# Swapping side chains on a minibinder for a Pseudomonas AMP-binding protein

The target was the AMP-binding protein from Pseudomonas aeruginosa.

Target sequence: MNQPSYTSGRQDVALLATTVGDAFDATVAHHAEREALVVRHQRLRYSWRQLAERVDTYARAFIALGLRPGERLGIWAPNCAEWCITQFASAKVGAVLVNINPAYRSSELEYALKQSGCSWLICADAFKTSDYHVMLGDLLPELARARPGELASERLPELRGVISLAERAPAGFLHWQGLPGLAAAVGAEELRQRQASLQFDEPINIQYTSGTTGFPKGASRRPYG

Starting minibinder: MTEEEKAEKLAATLYQNLVDFGYIPDDPDGNTVEVILPSGKVLSTDELDLEEYRKYVKKILKR

Predicted structure:
Amino acid sequence: MNQPSYTSGRQDVALLATTVGDAFDATVAHHAEREALVVRHQRLRYSWRQLAERVDTYARAFIALGLRPGERLGIWAPNCAEWCITQFASAKVGAVLVNINPAYRSSELEYALKQSGCSWLICADAFKTSDYHVMLGDLLPELARARPGELASERLPELRGVISLAERAPAGFLHWQGLPGLAAAVGAEELRQRQASLQFDEPINIQYTSGTTGFPKGASRRPYG
Amino acid sequence: MTEEEKAEKLAATLYQNLVDFGYIPDDPDGNTVEVILPSGKVLSTDELDLEEYRKYVKKILKR
């Protein structure tokens, strides 16, 4: 009766046999008005309801971008609310989130994006001495000429676009703050159908960590183990 | 278990995934993200020993 890889005992099978997106919705349904997320450096405090509204908006935006179940979405950013929103939104649409260590520089980033096959990358503008916008522009010179979302890179042929968390970004980037406008094309029912199609044992993310052997290795994780 | 306890286990599991997969333990600017469980317990990327946090989550999921 014990299935610890899916975290089920007989008494708790329904709870442990649910997707991350469905688990998120259940938490919101029971605790909507309780505070869920505090990010002091951004001066943000969200209740579970407020967090869910943002998660659902960005999940719909991801569908509007053409992100399909099983496709990889990278994120390269320090701790921020947008990182948390992306974790839940990607889970709701069946994307595999590729968490990229903010300390990675261009060669580690290129390796991680190529190995994982990311279709989209979300990035901050900078981390410590790394100017992410400049580094991505150097890595992907096609960005300067691409219409946003229409990147065609020789180095990273699977990558269709880069979304910056910053209000300002070079030519070719999409903006995080603009994604809610795309969500209007995708209704709540379409999101529900996408979410209902997902399996609880499917991968939800890939973590790239520091390696000492030259190139980092990805590790895939399921929701409960 | 009550519905509240089930929801808290799920929230802790979701937060564990956030902390394990996107967490930056030595952010030099001290930037943190705090998730507040329905019980009122605060999980902060800044203040958790990852090993103690993993033990806590395992205890919750075991029940």

Every structure and binding effect here is a computer model's prediction, presumably a fair guess but never a measurement.

Trial 1. The first swap was P38D, at a binder loop proline that rested against target H31 and hydrogen-bonded through the backbone to target R34. According to the prediction, the variant bound worse than the starting design, which remained the running best. The model could not place it with confidence. Aspartate may have lacked the rigidity and nonpolar surface of the proline ring.

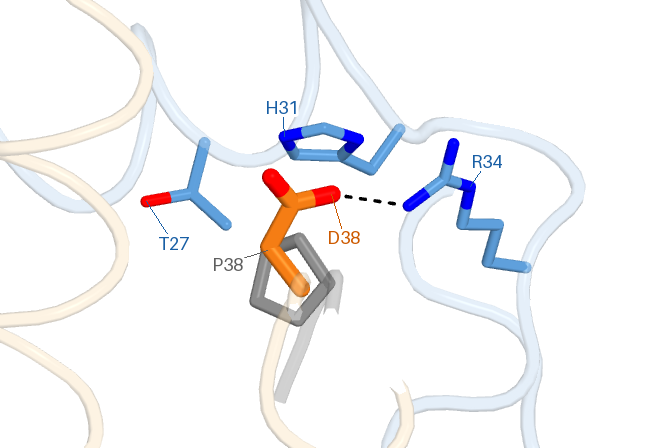
P38D near target T27, H31 and R34, with the old side chain in gray, the new one in orange and target residues in blue. These views use one predicted model apiece and draw its polar contacts as dashes; the text counts only contacts that most of the models share.

Trial 2. I36E changed a residue in the binder's first strand that lay against target E35 and A36 and paired backbones with A36. Per the model, binding moved downward, and the swap was dropped. No reliable arrangement emerged, but a negative charge so near target E35 was plausibly unwelcome.

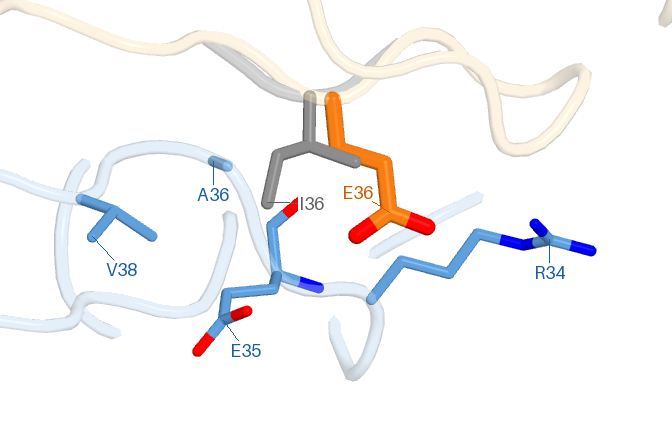
I36E with target R34, E35, A36 and V38.

Trial 3. L10G removed a side chain in the binder's first helix that touched target L15 and A23. With this swap, recognition of the target was expected to continue about unaltered, so the running best stayed. The variant's placement was uncertain, though the result hinted that the leucine contributed little at this stage.

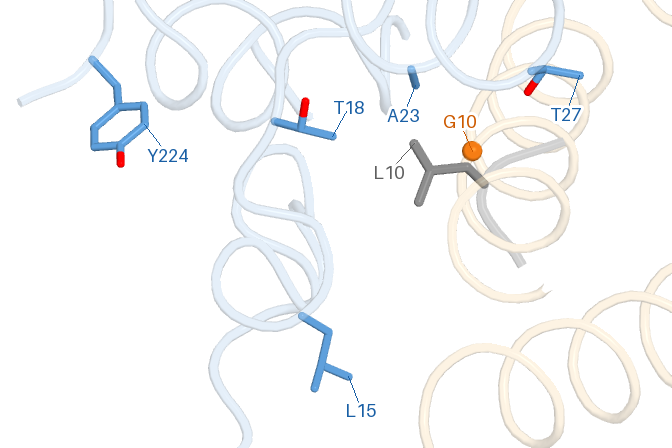
L10G with target L15, T18, A23 and T27.

Trial 4. L10K put a lysine at the same spot beside target L15 and A23. The variant was predicted to bind worse than the running best and was set aside. It too had no dependable placement. Since glycine had been tolerated, the cost probably came from bringing a charge to a nonpolar patch.

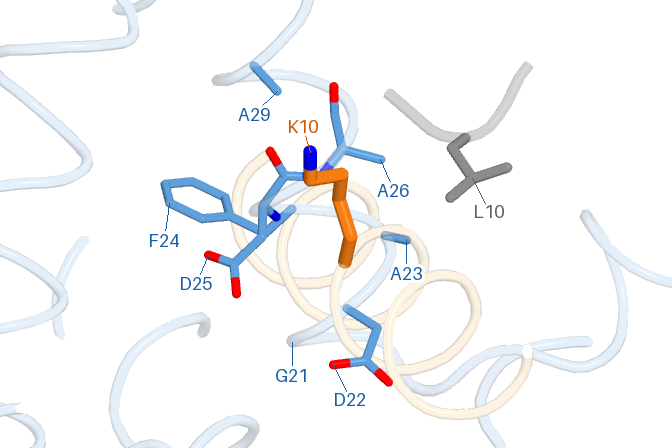
L10K laid onto the earlier design's pose, near target D22, A23, F24 and A26.

Trial 5. N31Y and T32I came together in the loop before the binder's first strand, where N31 touched target H41 and T32 only grazed target V38 through H41. Modelled binding moved sharply upward, making this the running best. Y31 met target H41 and P78, while I32 lay against target R40 and formed a backbone hydrogen bond with it. The binder shifted, bringing its K9, F21 and I36 against target L16, N99 and L37, respectively, while its E34 lost packing with target V38. The larger side chains may have seated the loop and extended the strand pairing, though neither swap could be credited alone.

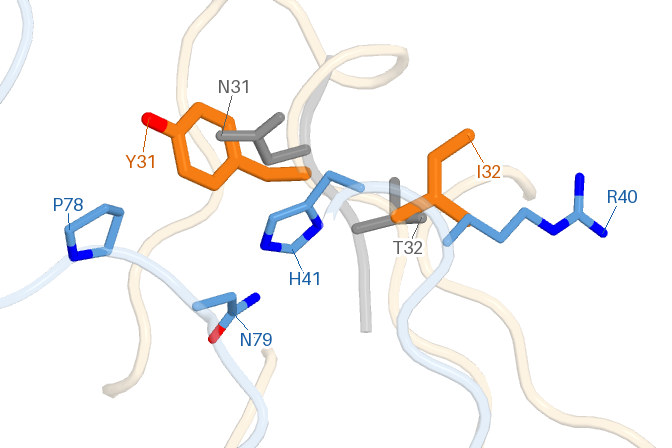
N31Y and T32I with target R40, H41, P78 and N79.

Trial 6. K41W replaced a lysine in the binder's second strand that had no lasting contact with the target. Recognition was predicted to improve, and the swap was carried forward. The tryptophan found no steady partner either, but the binder moved: L10 reached target T27 and W48, N17 hydrogen-bonded to target R221, and I60 left target T209. Any benefit was presumably indirect.

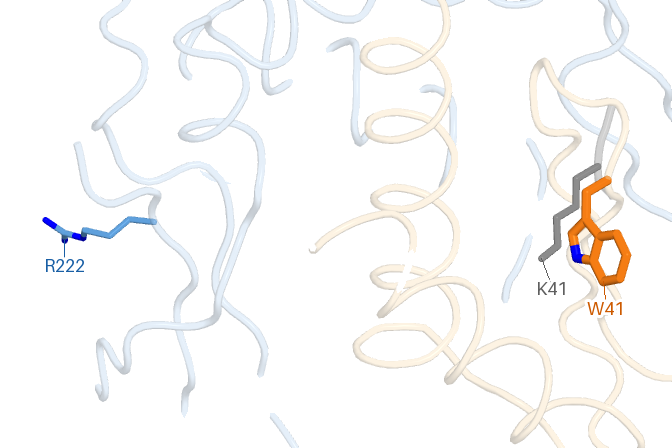
K41W with target R222.

Trial 7. This trial combined K6I, T13Q and F21Y in the binder's first helix with L48E in its second. K6 had brushed target L16, F21 had rested on target N99, Q207 and R221, and T13 and L48 had no regular partners. According to the prediction, the variant bound better, and it became the running best. I6 settled against target L16 and A23, Q13 hydrogen-bonded to target D12, Y21 stayed on target Q207, and E48 remained free. Binder N17 lost its bond to target R221. The added nonpolar contact or the new hydrogen bond could have helped, but their effects were not separable.

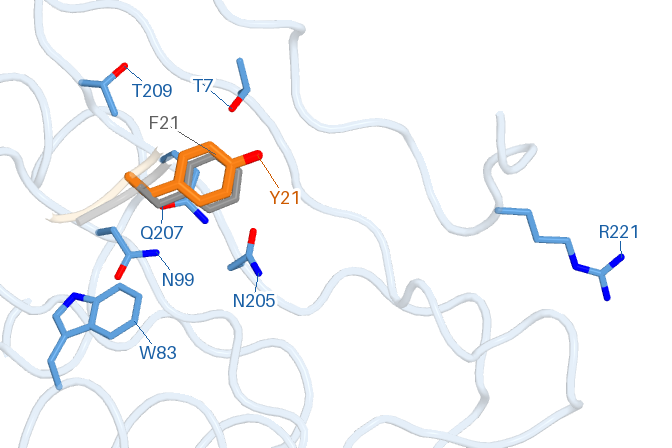
F21Y with target W83, N99, Q207 and R221.

Trial 8. P28E altered a binder loop proline that by now had no consistent contact with the target. Per the model, binding moved neither clearly up nor down, and the proline was kept. The glutamate also stayed off the target, which probably explained the indifference, although binder Q13 picked up a contact with target Y224.

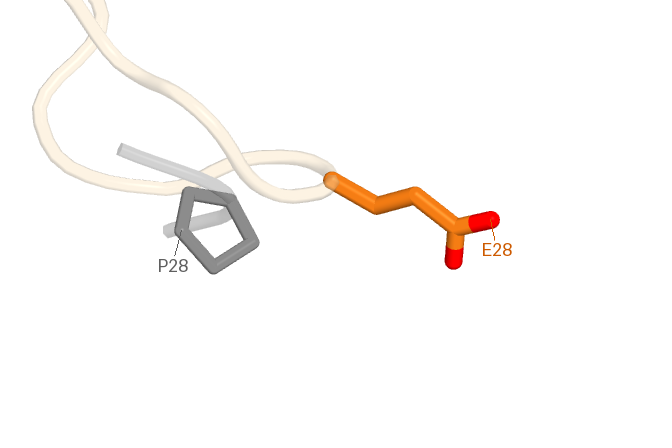
P28E, with the old binder laid onto the new pose and no target residue close enough to draw.

Trial 9. W41K restored the binder's original lysine in place of a tryptophan that still had no steady hold on the target. Recognition was expected to improve, and this became the running best. The lysine made no lasting contact either. Both directions of this swap had now been favored, in different backgrounds, and the contacts did not explain why.

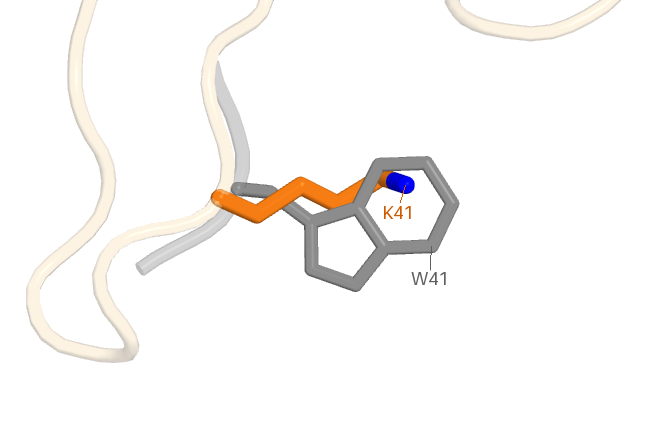
W41K, with no target residue close enough to draw.

Trial 10. L10H returned to binder L10, now nestled among target A23, F24, T27, W48 and F88. The variant was predicted to bind far worse than the running best and was discarded. The model gave it no trustworthy position. A polar ring likely suited this largely hydrophobic pocket poorly.

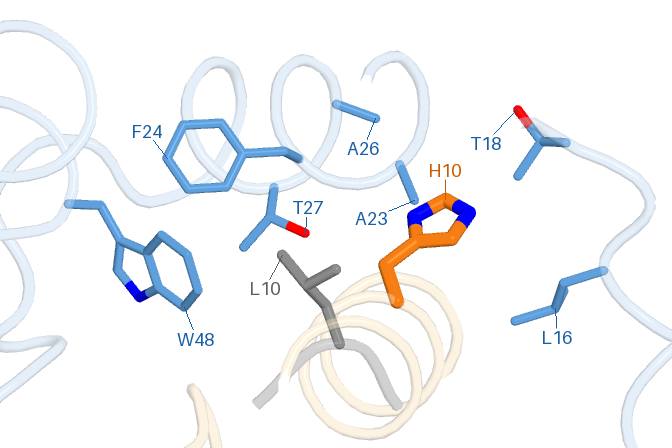
L10H with target A23, F24, T27 and W48.

Trial 11. L10E offered the same pocket a glutamate in place of leucine. Computed binding moved steeply downward, so the leucine stayed. E10 held no steady contact, the binder shifted, and its I36 came away from target L37. The likely cause was the cost of stripping water from a charge to bury it among nonpolar side chains.

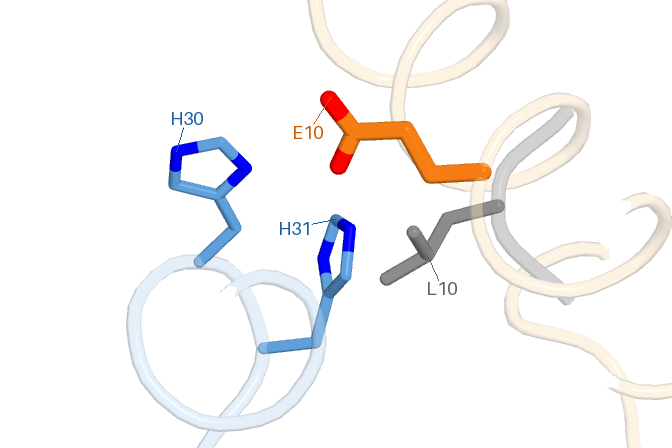
L10E near target H30 and H31, with the old binder laid onto the new pose.

Trial 12. A7T and N17S in the binder's first helix accompanied V33F and E34M in its first strand. A7 had touched target T27 and H31, and N17 had skimmed target W83 and Q87. V33 had sat against target L37, V39 and N79, while E34 paired backbones with target V38 and formed a salt bridge with target R40. Recognition was predicted to deteriorate greatly, and none of the swaps was kept. The complex was too uncertain to read. Crowding at positions 7 or 33 and removal of the salt bridge were all possible causes.

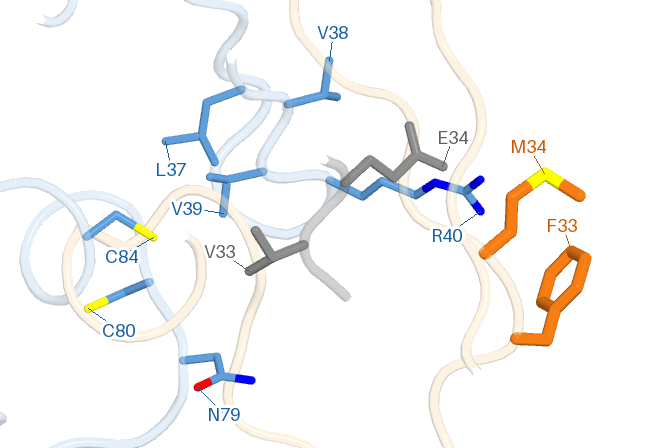
V33F and E34M laid onto the earlier design's pose, with target L37, V38, V39, R40 and N79.

Trial 13. N17F enlarged the binder residue that lightly touched target W83 and Q87. According to the prediction, the variant bound worse than the running best, so the asparagine remained. F17 pressed against target W83, Q87 and I204, but binder I36 lost target L37. The ring may have gained its local contacts at the expense of the strand's fit.

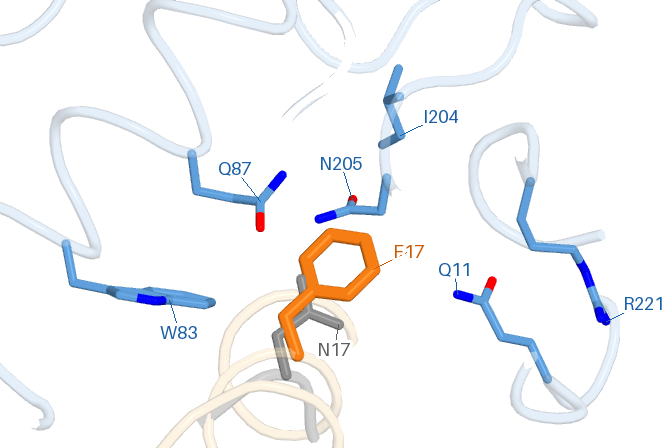
N17F with target W83, Q87 and I204.

Trial 14. L10F and L18K changed two leucines of the binder's first helix, L10 in its pocket and L18 against target N79, W83 and C84. Per the model, binding moved downward, and the pair was dropped. F10 touched target C84 and F88, while K18 hardly reached target N79. As the binder shifted, its E3 gained target A26, T27 and H30, but its A7, L14 and Y21 lost packing with target T27, F88 and Q207, respectively. Extra bulk at position 10, charge at 18, or both may have displaced the helix.

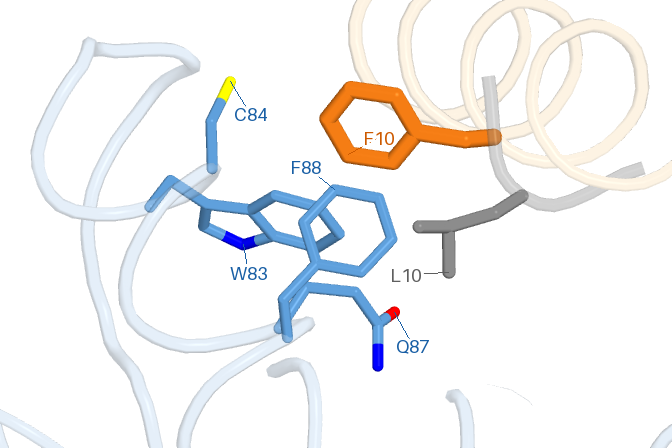
L10F with target W83, C84, Q87 and F88, the old binder laid onto the new pose.

Trial 15. Q16I, Y21F, Y23D and I36T were made together. Binder Q16 had no steady partner, while Y21 touched target N99 and hydrogen-bonded to target Q207 and R221. Loop residue Y23 lay against target P78, P102 and F127 and bonded to target N79 and K128, and I36 covered target E35 through L37. Recognition was expected to deteriorate severely, and the running best stood. I16 stayed free, and F21 touched target W83, N99 and Q207 without the hydrogen bonds. D23 kept target F127 and formed a salt bridge with target K128, while T36 retained only its backbone bond. The binder shifted, and its L18 gained a backbone bond to target N79. Lost packing and hydrogen bonds probably outweighed these gains, though no single swap could be blamed.

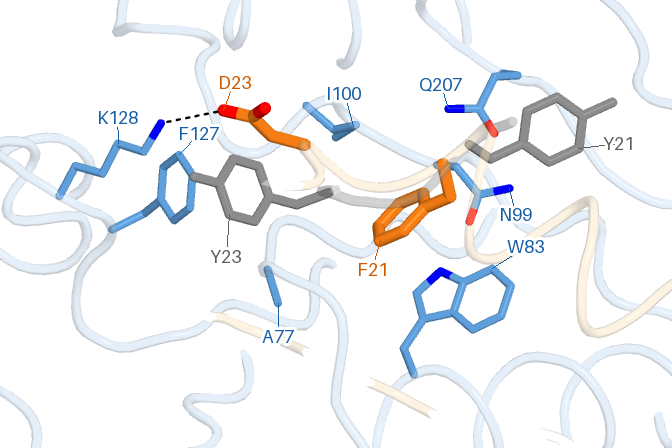
Y21F and Y23D with target W83, N99, F127, K128 and Q207.

The overall best was the design from trial 9, which carried K6I, T13Q, F21Y, N31Y, T32I and L48E. It was predicted to bind far better than the start, with a confidently modelled interface.

Final design: MTEEEIAEKLAAQLYQNLVDYGYIPDDPDGYIVEVILPSGKVLSTDEEDLEEYRKYVKKILKR

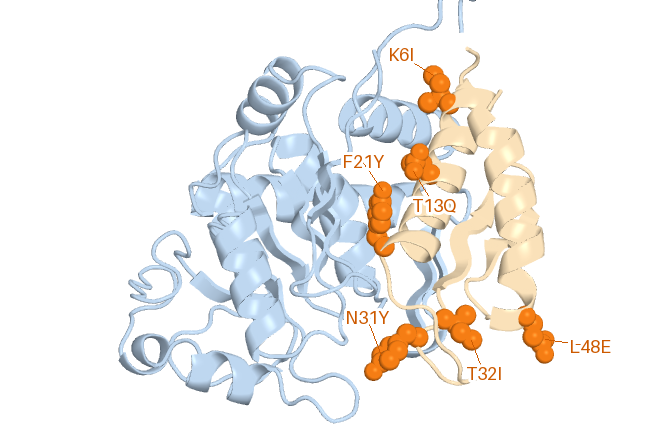
The whole final complex, with the target in pale blue, the binder in pale orange and side chains that differ from the start as orange spheres.

For this target, the predictions favored a binder helix with a nonpolar face: I6 and A7 against the target helix spanning A23 to H31, L10 in the pocket lined by target F24, W48 and F88, and L14 and L18 around target C84. Further along, the favored design used tyrosines, which offer both a broad ring and a hydrogen-bonding group, with Y21 at target Q207 and R221, and Y23 and Y31 around target P78 and F127.

They also favored backbone pairing of binder I32, E34 and I36 with target R40, V38 and A36, supported by branched nonpolar side chains at binder positions 32, 33 and 36 and an acid at 34. The largest predicted gain came from introducing Y31 and I32 together.

The predictions argued against charge or histidine at binder position 10, acids at 36 and 38, and phenylalanine at 17. Bulk at 10 or 33, lysine at 18 and loss of Y23 or E34 looked unfavorable too, though these were tested only alongside other swaps.